Engineer: The target is a bacterial DUF2750 domain-containing protein: MSSSAAQAHAFYAEVLDRGEVWAIRDGNGYPAPEADGRRAMPFWSSRARAQRIIDTVEAFRGFQPVALTLQEWRARWIPGLLADGLLVGLNWSGARATGYDVAPDDVERNLMARRRD

The starting binder is a nanobody, numbered sequentially along its chain: QLQLQESGPGLVKPSETLSLTCTVSGGSNISSIPFLSWIRQPPGKGLEWIGHIEFSESTNYNPSLKNRVTISVDTSKNQFSLKLSSVTAADTAVYYCARESVTGNSIRSRGQGTLVTVSS

Modelled complex:
């Protein structure tokens, strides 16, 4: 089982269960690093996951976790990410902050599909 | 798509308050826009970030100006404003309102700009 697939699965299940999404930020705002020609903003399904990345990845040292409700995230952040052409990073993990990056439209479809099951 | 337009007096006397309004149009509700900011460019100089407001709630200001700056929002009019108190000739500049990316650290679009001259 790939780590990225497990982390993406956990993201959807946990945000629907808890109603929360976690970002990280510093004084300059929210990170959107580039990989493979695409920029993604990372989000986590728990404070602990976000804090672990802050503690583990040198590039994120000094960032702070930010709690968002799932409703606010879907209503404000998802449309903003779509308008800015950014992908959504799902539960990035490990020292290299690896994980799946998914289009905002696909995140919405996945959330809607899971809520109906 | 999103359109930003500055308005306000082009001439302000020293020691008074510079007051500008930015009207946001093009379909977006101002409260759903992540970062709205004010920027200025003094004659012959580079752009200077004044400050921004996050989702019409939290403000952050340039530390060199923060004691003189207020950014506020009127959601009923889809407008946000800049007040800069105690102006001097050094505050003469072209002032722009802008929308930053959802990251809060890059300009996605800005208005045409309006020149404000501080003069007796």
């Amino acid at each position: 089982m790939s780590s990225s697939a497990a982390q993406a699965h956990a993201f959807y299940a946990e945000v629907l269960d808890r109603g929360e999404v976690w970002a990280i930020r510093d004084g300059n705002g929210y990170p959107a690093p580039e990989a493979d020609g695409r920029r993604a903003m990372p989000f986590w399904s728990s404070r602990a996951r976000a804090q672990r990345i802050i503690d583990t990845v040198e590039a994120f040292r000094g960032f702070q976790p930010v709690a968002l409700t799932l409703q606010e995230w879907r209503a404000r952040w998802i449309p903003g990410l779509l308008a800015d052409g950014l992908l959504v990073g799902l539960n990035w993990s490990g020292a290299r902050a690896t994980g799946y990056d998914v289009a905002p439209d696909d995140v919405e479809r996945n959330l809607m599909a899971r809520r109906r099951d | 798509q999103l359109q930003l337009q500055e308005s306000g007096p082009g001439l302000v006397k020293p020691s008074e308050t510079l007051s500008l309004t930015c009207t946001v149009s093009g379909g977006s509700n101002i409260s759903s826009i992540p970062f709205l900011s004010w920027i200025r460019q003094p004659p012959g100089k580079g752009l200077e970030w004044i400050g921004h407001i996050e989702f019409s709630e939290s403000t952050n200001y340039n530390p060199s100006l923060k004691n003189r700056v207020t950014i506020s929002v009127d959601t009923s009019k889809n407008q946000f404003s800049l007040k800069l108190s105690s102006v001097t000739a050094a505050d003469t500049a072209v002032y722009y309102c802008a929308r930053e990316s959802v990251t809060g650290n890059s300009i996605r679009s800005r208005g045409q700009g309006t020149l404000v001259t501080v003069s007796s």

Analyst: Every structure and outcome here is a computed prediction, not a measurement.

Engineer: Does the F55L, S58G, S106E mutant lose affinity for the target?

Analyst: No, predicted affinity is preserved, and the starting design remains the template. Binder Phe55 rests against target Arg76 and Trp77, whereas the smaller leucine only grazes Glu72 and Arg76. Binder Glu106 gains a salt bridge to target Arg39, and binder Val102 reaches target Met41, perhaps offsetting that loss. Position 58 makes no lasting contact either way.

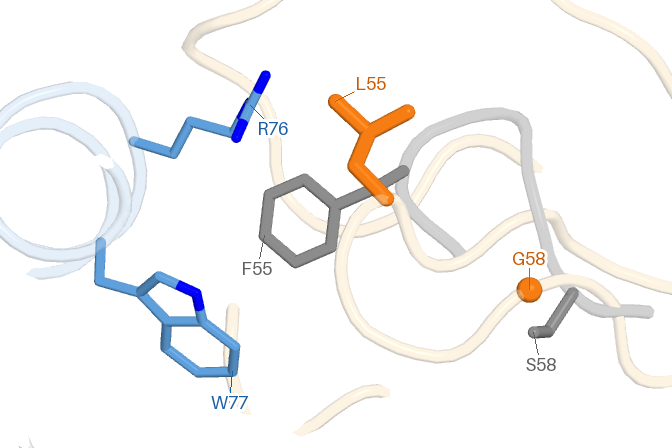
F55L and S58G near target Arg76 and Trp77, with old side chains gray, new ones orange and target residues blue. These views use one predicted model apiece and draw its polar contacts as dashes; some don't hold up in repeat predictions, and the text doesn't count them.

Engineer: Is R99H, G104H, R108N worse at binding than the template?

Analyst: Yes, it is predicted to be far worse, with no reliable placement on the target. In the template, binder Arg99 and Arg108 both form salt bridges with target Asp84, while binder Gly104 brushes target Asn28. Losing both arginines is a plausible cause, though added bulk at 104 may contribute.

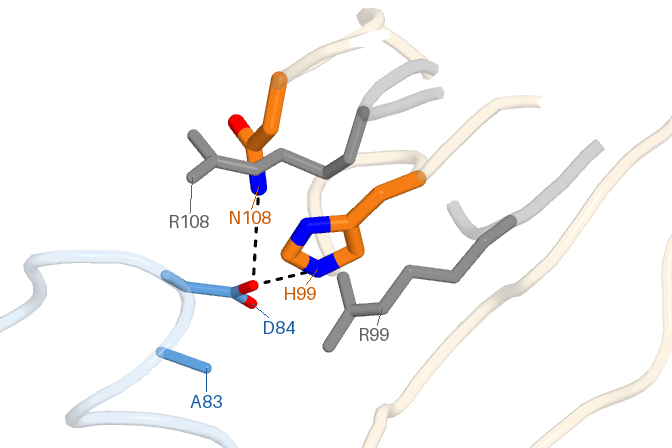
R108N and R99H beside target Ala83 and Asp84.

Engineer: Any binding benefit from S31R, R99K, V102L?

Analyst: None. It's a predicted liability, and the binding geometry is uncertain. Binder Val102 normally nestles among target Trp77, Gly80, Leu81 and Asp84, where leucine may fit poorly. Lysine keeps the charge at 99 but changes its reach, and binder Arg31 may repel target Arg76, which serine only skims.

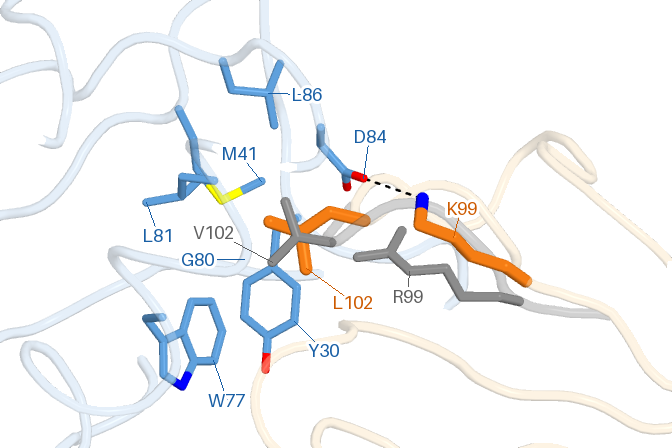
V102L and R99K with target residues including Trp77, Leu81 and Asp84.

Engineer: How do R99H, V102T and G104V alter the interaction?

Analyst: The modelled interaction is greatly diminished, leaving no dependable pose. Together they remove a salt bridge to target Asp84, put a hydroxyl into a largely nonpolar site and replace a flexible glycine with a branched residue. Their effects can't be separated.

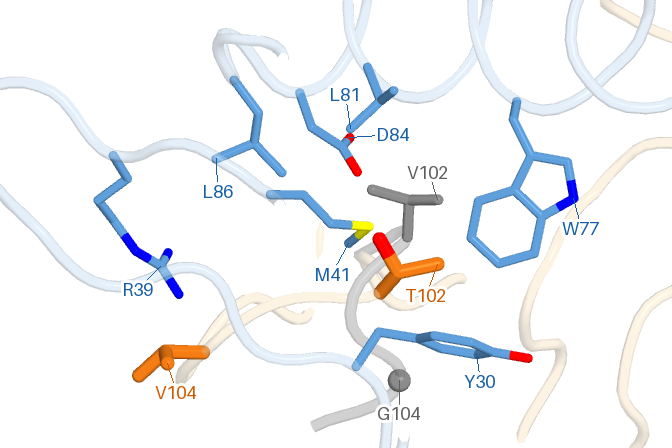
V102T and G104V laid onto the template's pose, near target Tyr30, Met41, Leu81 and Asp84.

Engineer: Does P34L lose affinity?

Analyst: No, it gains predicted affinity and becomes the template. Pro34, in the binder's CDR1, has no stable contact, but leucine lies against target Arg76 and Trp77, probably burying more nonpolar surface. Binder Phe55 also gains contact with target Glu72, and binder Ser101 hydrogen-bonds to target Asp84, although binder Val102 gives up packing against target Trp77 and Asp84.

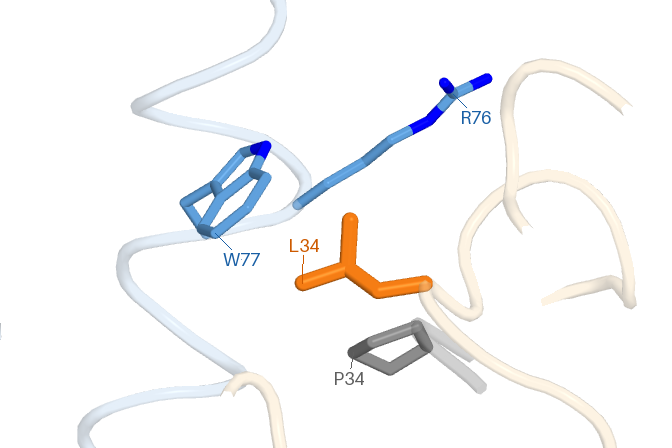
P34L beside target Arg76 and Trp77.

Engineer: Is E54Y, F55L, R99G worse at binding than this template?

Analyst: Yes, far worse in the prediction, with no trustworthy pose. Two salt bridges are removed: binder Glu54 to target Arg25, and binder Arg99 to target Asp84. The binder's Phe55 ring, which lies against target Glu72 and Trp77, goes too. Leucine is tolerated there in the first mutant, so the lost charges are likelier causes.

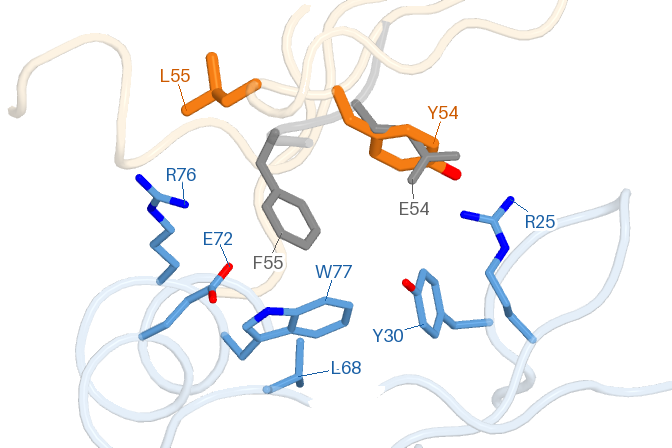
E54Y and F55L laid onto the template's pose, near target Arg25, Tyr30, Glu72 and Trp77.

Engineer: Any benefit from S31D, V102K, R108N?

Analyst: None. It's a large predicted liability, and the binder has no clear placement. Lysine brings charge to where binder Val102 meets target Met41, Gly80 and Leu81, which is probably costly. Asparagine can't replace binder Arg108's salt bridge to target Asp84. Binder Ser31 has a backbone hydrogen bond to target Arg76, whose fate is unclear.

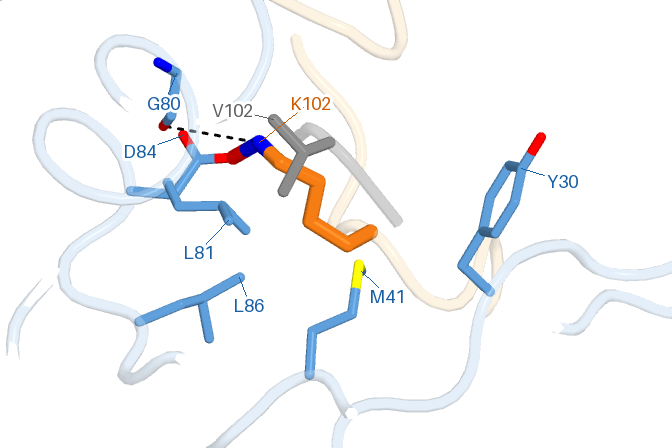
V102K with target residues including Met41, Gly80 and Leu81.

Engineer: What do L34F, F55K and R108D do to the interaction?

Analyst: It is sharply diminished in the prediction, without a credible pose. Binder Asp108 would put a negative charge by target Asp84, where arginine supplies attraction. The other mutations may disturb packing on target Trp77, which binder Leu34 and Phe55 both touch.

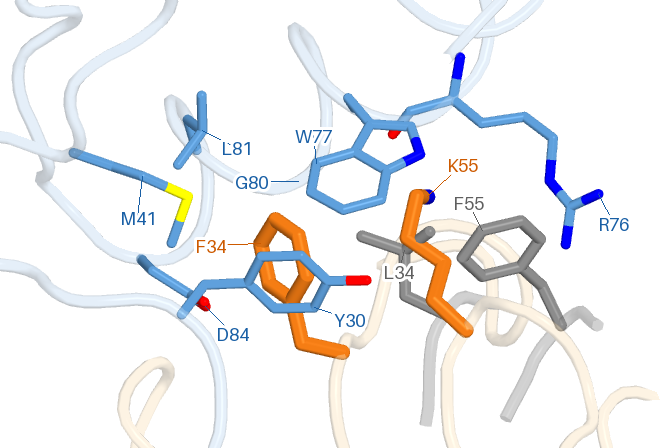
F55K and L34F with target residues including Tyr30, Arg76 and Trp77.

Engineer: Does E57R lose affinity?

Analyst: No, computed affinity is preserved, and the template stays as it is. Neither side chain at this CDR2 position holds a contact with the target, which may be why reversing the charge matters little here.

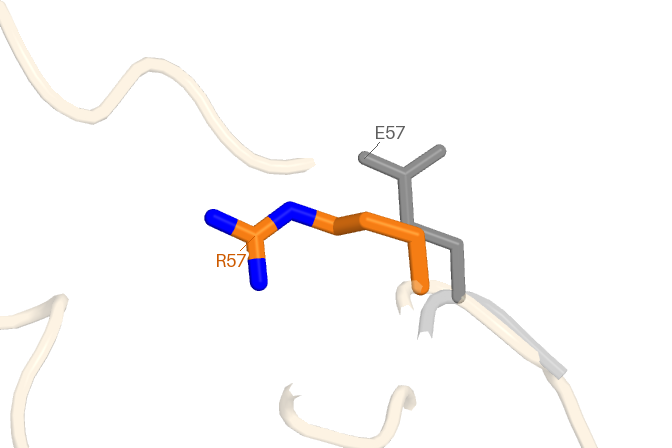
E57R, with no target residue close enough to draw.

Engineer: Is G104Y worse at binding than the template?

Analyst: Yes, it is expected to be far worse, and no convincing pose emerges. Gly104, in the binder's CDR3, only brushes target Asn28, so little direct contact is at stake. More likely the ring lacks room, or the loop needs glycine's backbone freedom.

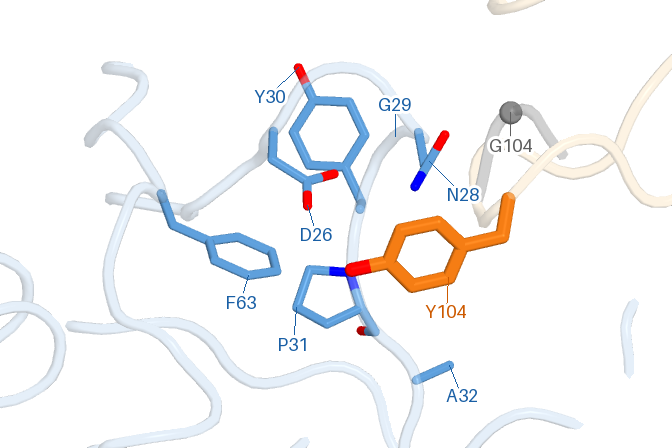
G104Y laid onto the template's pose, near target Asn28, Gly29 and Tyr30.

Engineer: Any binding benefit from S32D, E57R, N60E?

Analyst: Yes, a predicted benefit, and all three enter the template. Binder Arg57 now forms a salt bridge with target Glu72 and a hydrogen bond to the target's Ala67 backbone. Binder Glu60 turns a glancing contact with target Arg25 into a salt bridge. Binder Asp32 stays peripheral, and binder Phe55 loses its packing on target Glu72. Charge pairing probably helps, but E57R alone is neutral, so the credit belongs to the combination.

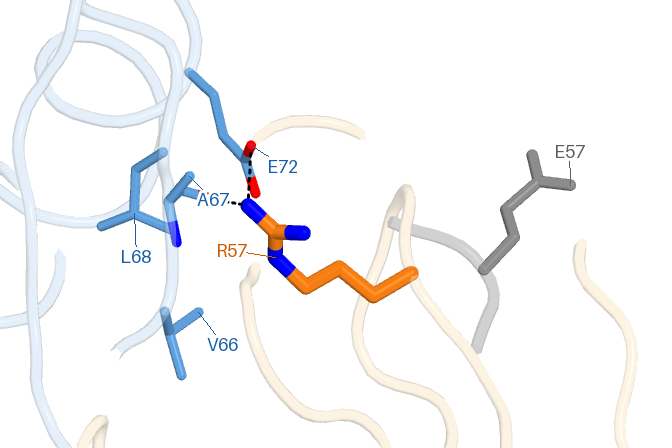
E57R with the old binder laid onto the new pose, near target Val66, Ala67, Leu68 and Glu72.

Engineer: How do R57H, R99Y and T103F alter the interaction?

Analyst: The predicted interaction is much diminished, and the pose is unresolved. The two arginines' salt bridges to target Glu72 and Asp84 are removed. Binder Thr103 normally touches target Met41 and pairs backbone to backbone with target Tyr30, a close approach that phenylalanine might obstruct.

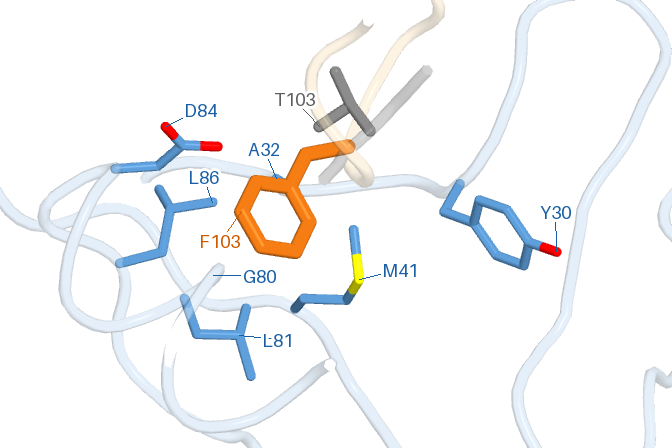
T103F with target residues including Tyr30, Ala32 and Met41.

Engineer: Does F35Y lose affinity?

Analyst: Yes, a great deal of predicted affinity is lost. Either ring at this CDR1 position sits against target Tyr30, and binder Val102 even regains contact with target Trp77. The contacts don't explain the drop, though the added hydroxyl may be hard to accommodate.

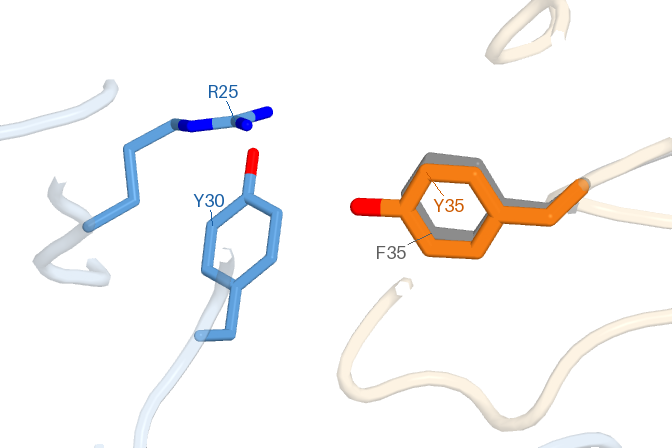
F35Y beside target Arg25 and Tyr30.

Engineer: Is D32G, F55R, N105G worse at binding than the template?

Analyst: Yes, far worse as modelled. Binder position 55 trades packing on target Arg76 for a salt bridge to Glu72. Binder Asn105's hydrogen bond to the target's Asn28 backbone disappears, as does binder Glu60's bridge to target Arg25, while position 32 stays marginal. These losses, perhaps with looser loops from the glycines, seem to outweigh the new pair.

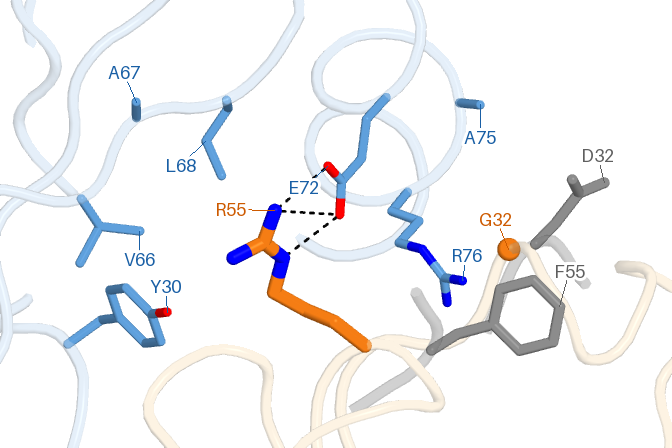
F55R and D32G with target residues including Glu72, Ala75 and Arg76.

Engineer: Any benefit from F55L, S56G, S106E?

Analyst: Yes, a predicted benefit, and this mutant becomes the template. Binder Glu106 forms a salt bridge with target Arg39 where serine has no partner. Target Arg76 loses binder Phe55's packing and Ser56's hydrogen bond, but gains a backbone hydrogen bond with binder Leu55. Binder Val102 and Arg108 add packing on target Trp77 and Asp84, respectively. F55L and S106E also appear in the neutral first mutant, so the difference may lie in the glycine's position or the changed template.

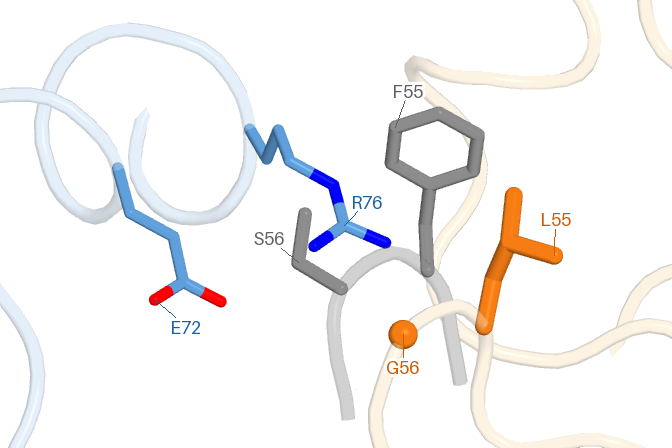
F55L and S56G beside target Glu72 and Arg76.

Engineer: What do D32S, L34P and E106S do to the interaction?

Analyst: They greatly diminish it in the prediction. Binder Pro34 touches target Arg76 but lacks leucine's contact with Trp77, and binder Ser106 loses the bridge to target Arg39. Position 32 remains on the fringe. New packing between binder Leu55 and target Arg76 apparently can't compensate for these reversions.

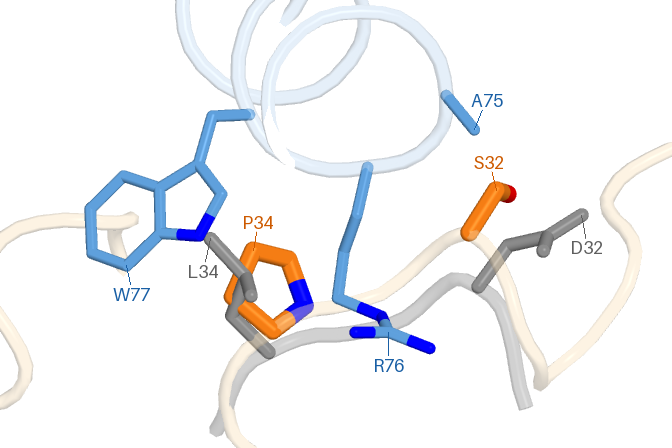
L34P and D32S beside target Ala75, Arg76 and Trp77.

Engineer: Does S31Q, I33V, E54R lose affinity?

Analyst: Yes, predicted affinity falls steeply. Binder Glu54 pairs with target Arg25 and both hydrogen-bonds to and rests on Tyr30, whereas arginine turns to target Glu72 and Trp77. Binder Leu34, Arg57 and Thr103 lose contacts with target Arg76, Ala67 and Met41, respectively. Position 31 keeps its backbone hydrogen bond and position 33 loses only a faint contact, so the charge reversal is the likeliest cause, though it isn't isolated.

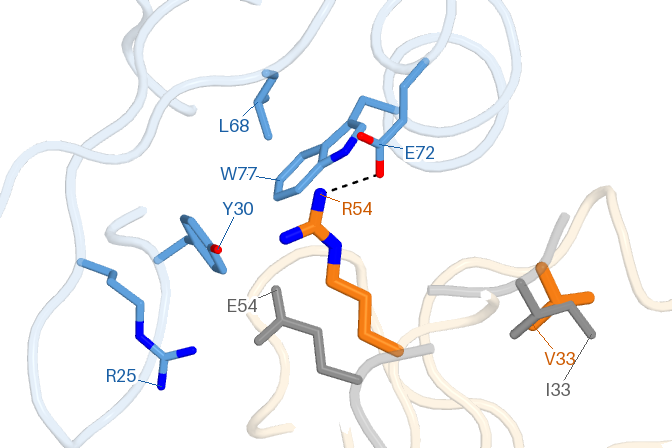
E54R and I33V with target residues including Arg25, Tyr30, Glu72 and Trp77.

Engineer: Is R99Y worse at binding than the template?

Analyst: Yes, it is predicted to be worse. Binder Arg99's salt bridge to target Asp84 is gone, and tyrosine finds no stable partner. Binder Val102 also loses contact with target Trp77. Binder Arg108 no longer sits near the like-charged target Arg39, but any relief seems insufficient.

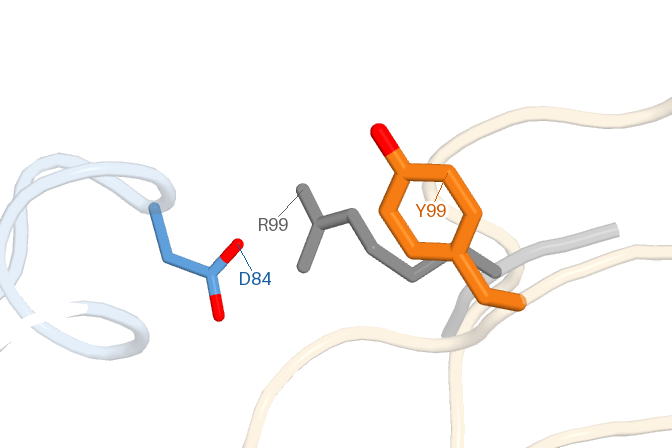
R99Y beside target Asp84.

Engineer: Which design is best overall?

Analyst: The template carrying S32D, P34L, F55L, S56G, E57R, N60E and S106E. It is predicted to bind far better than the start, with a confidently modelled interface: QLQLQESGPGLVKPSETLSLTCTVSGGSNISDILFLSWIRQPPGKGLEWIGHIELGRSTEYNPSLKNRVTISVDTSKNQFSLKLSSVTAADTAVYYCARESVTGNEIRSRGQGTLVTVSS

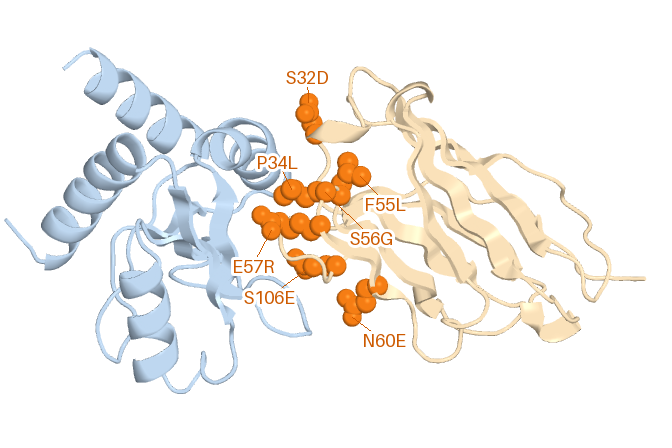
The whole final complex, target pale blue and binder pale orange, with side chains that differ from the start as orange spheres.

Engineer: What does this target want from a binder?

Analyst: The predictions favor closely fitted nonpolar side chains surrounded by complementary charges. In CDR3, that means binder Arg99 and Arg108 at target Asp84, and compact binder Val102 among target Met41, Trp77, Gly80 and Leu81. Binder Thr103 and Asn105 hydrogen-bond to the target backbone at Tyr30 and Asn28, with glycine between them, and binder Glu106 meets target Arg39.

In CDR1, they favor binder Leu34 against target Arg76 and Trp77, and binder Phe35 against target Tyr30. In CDR2, acidic binder Glu54 faces target Arg25 and basic binder Arg57 faces target Glu72, although the gains with binder Arg57 and Glu106 appear only in combinations.

The clearest thing to avoid is tyrosine at binder position 35, 99 or 104, each unfavorable alone. Combined mutants also argue, less directly, against reversing the charge at 54 or 108, or putting a larger or polar side chain at 102.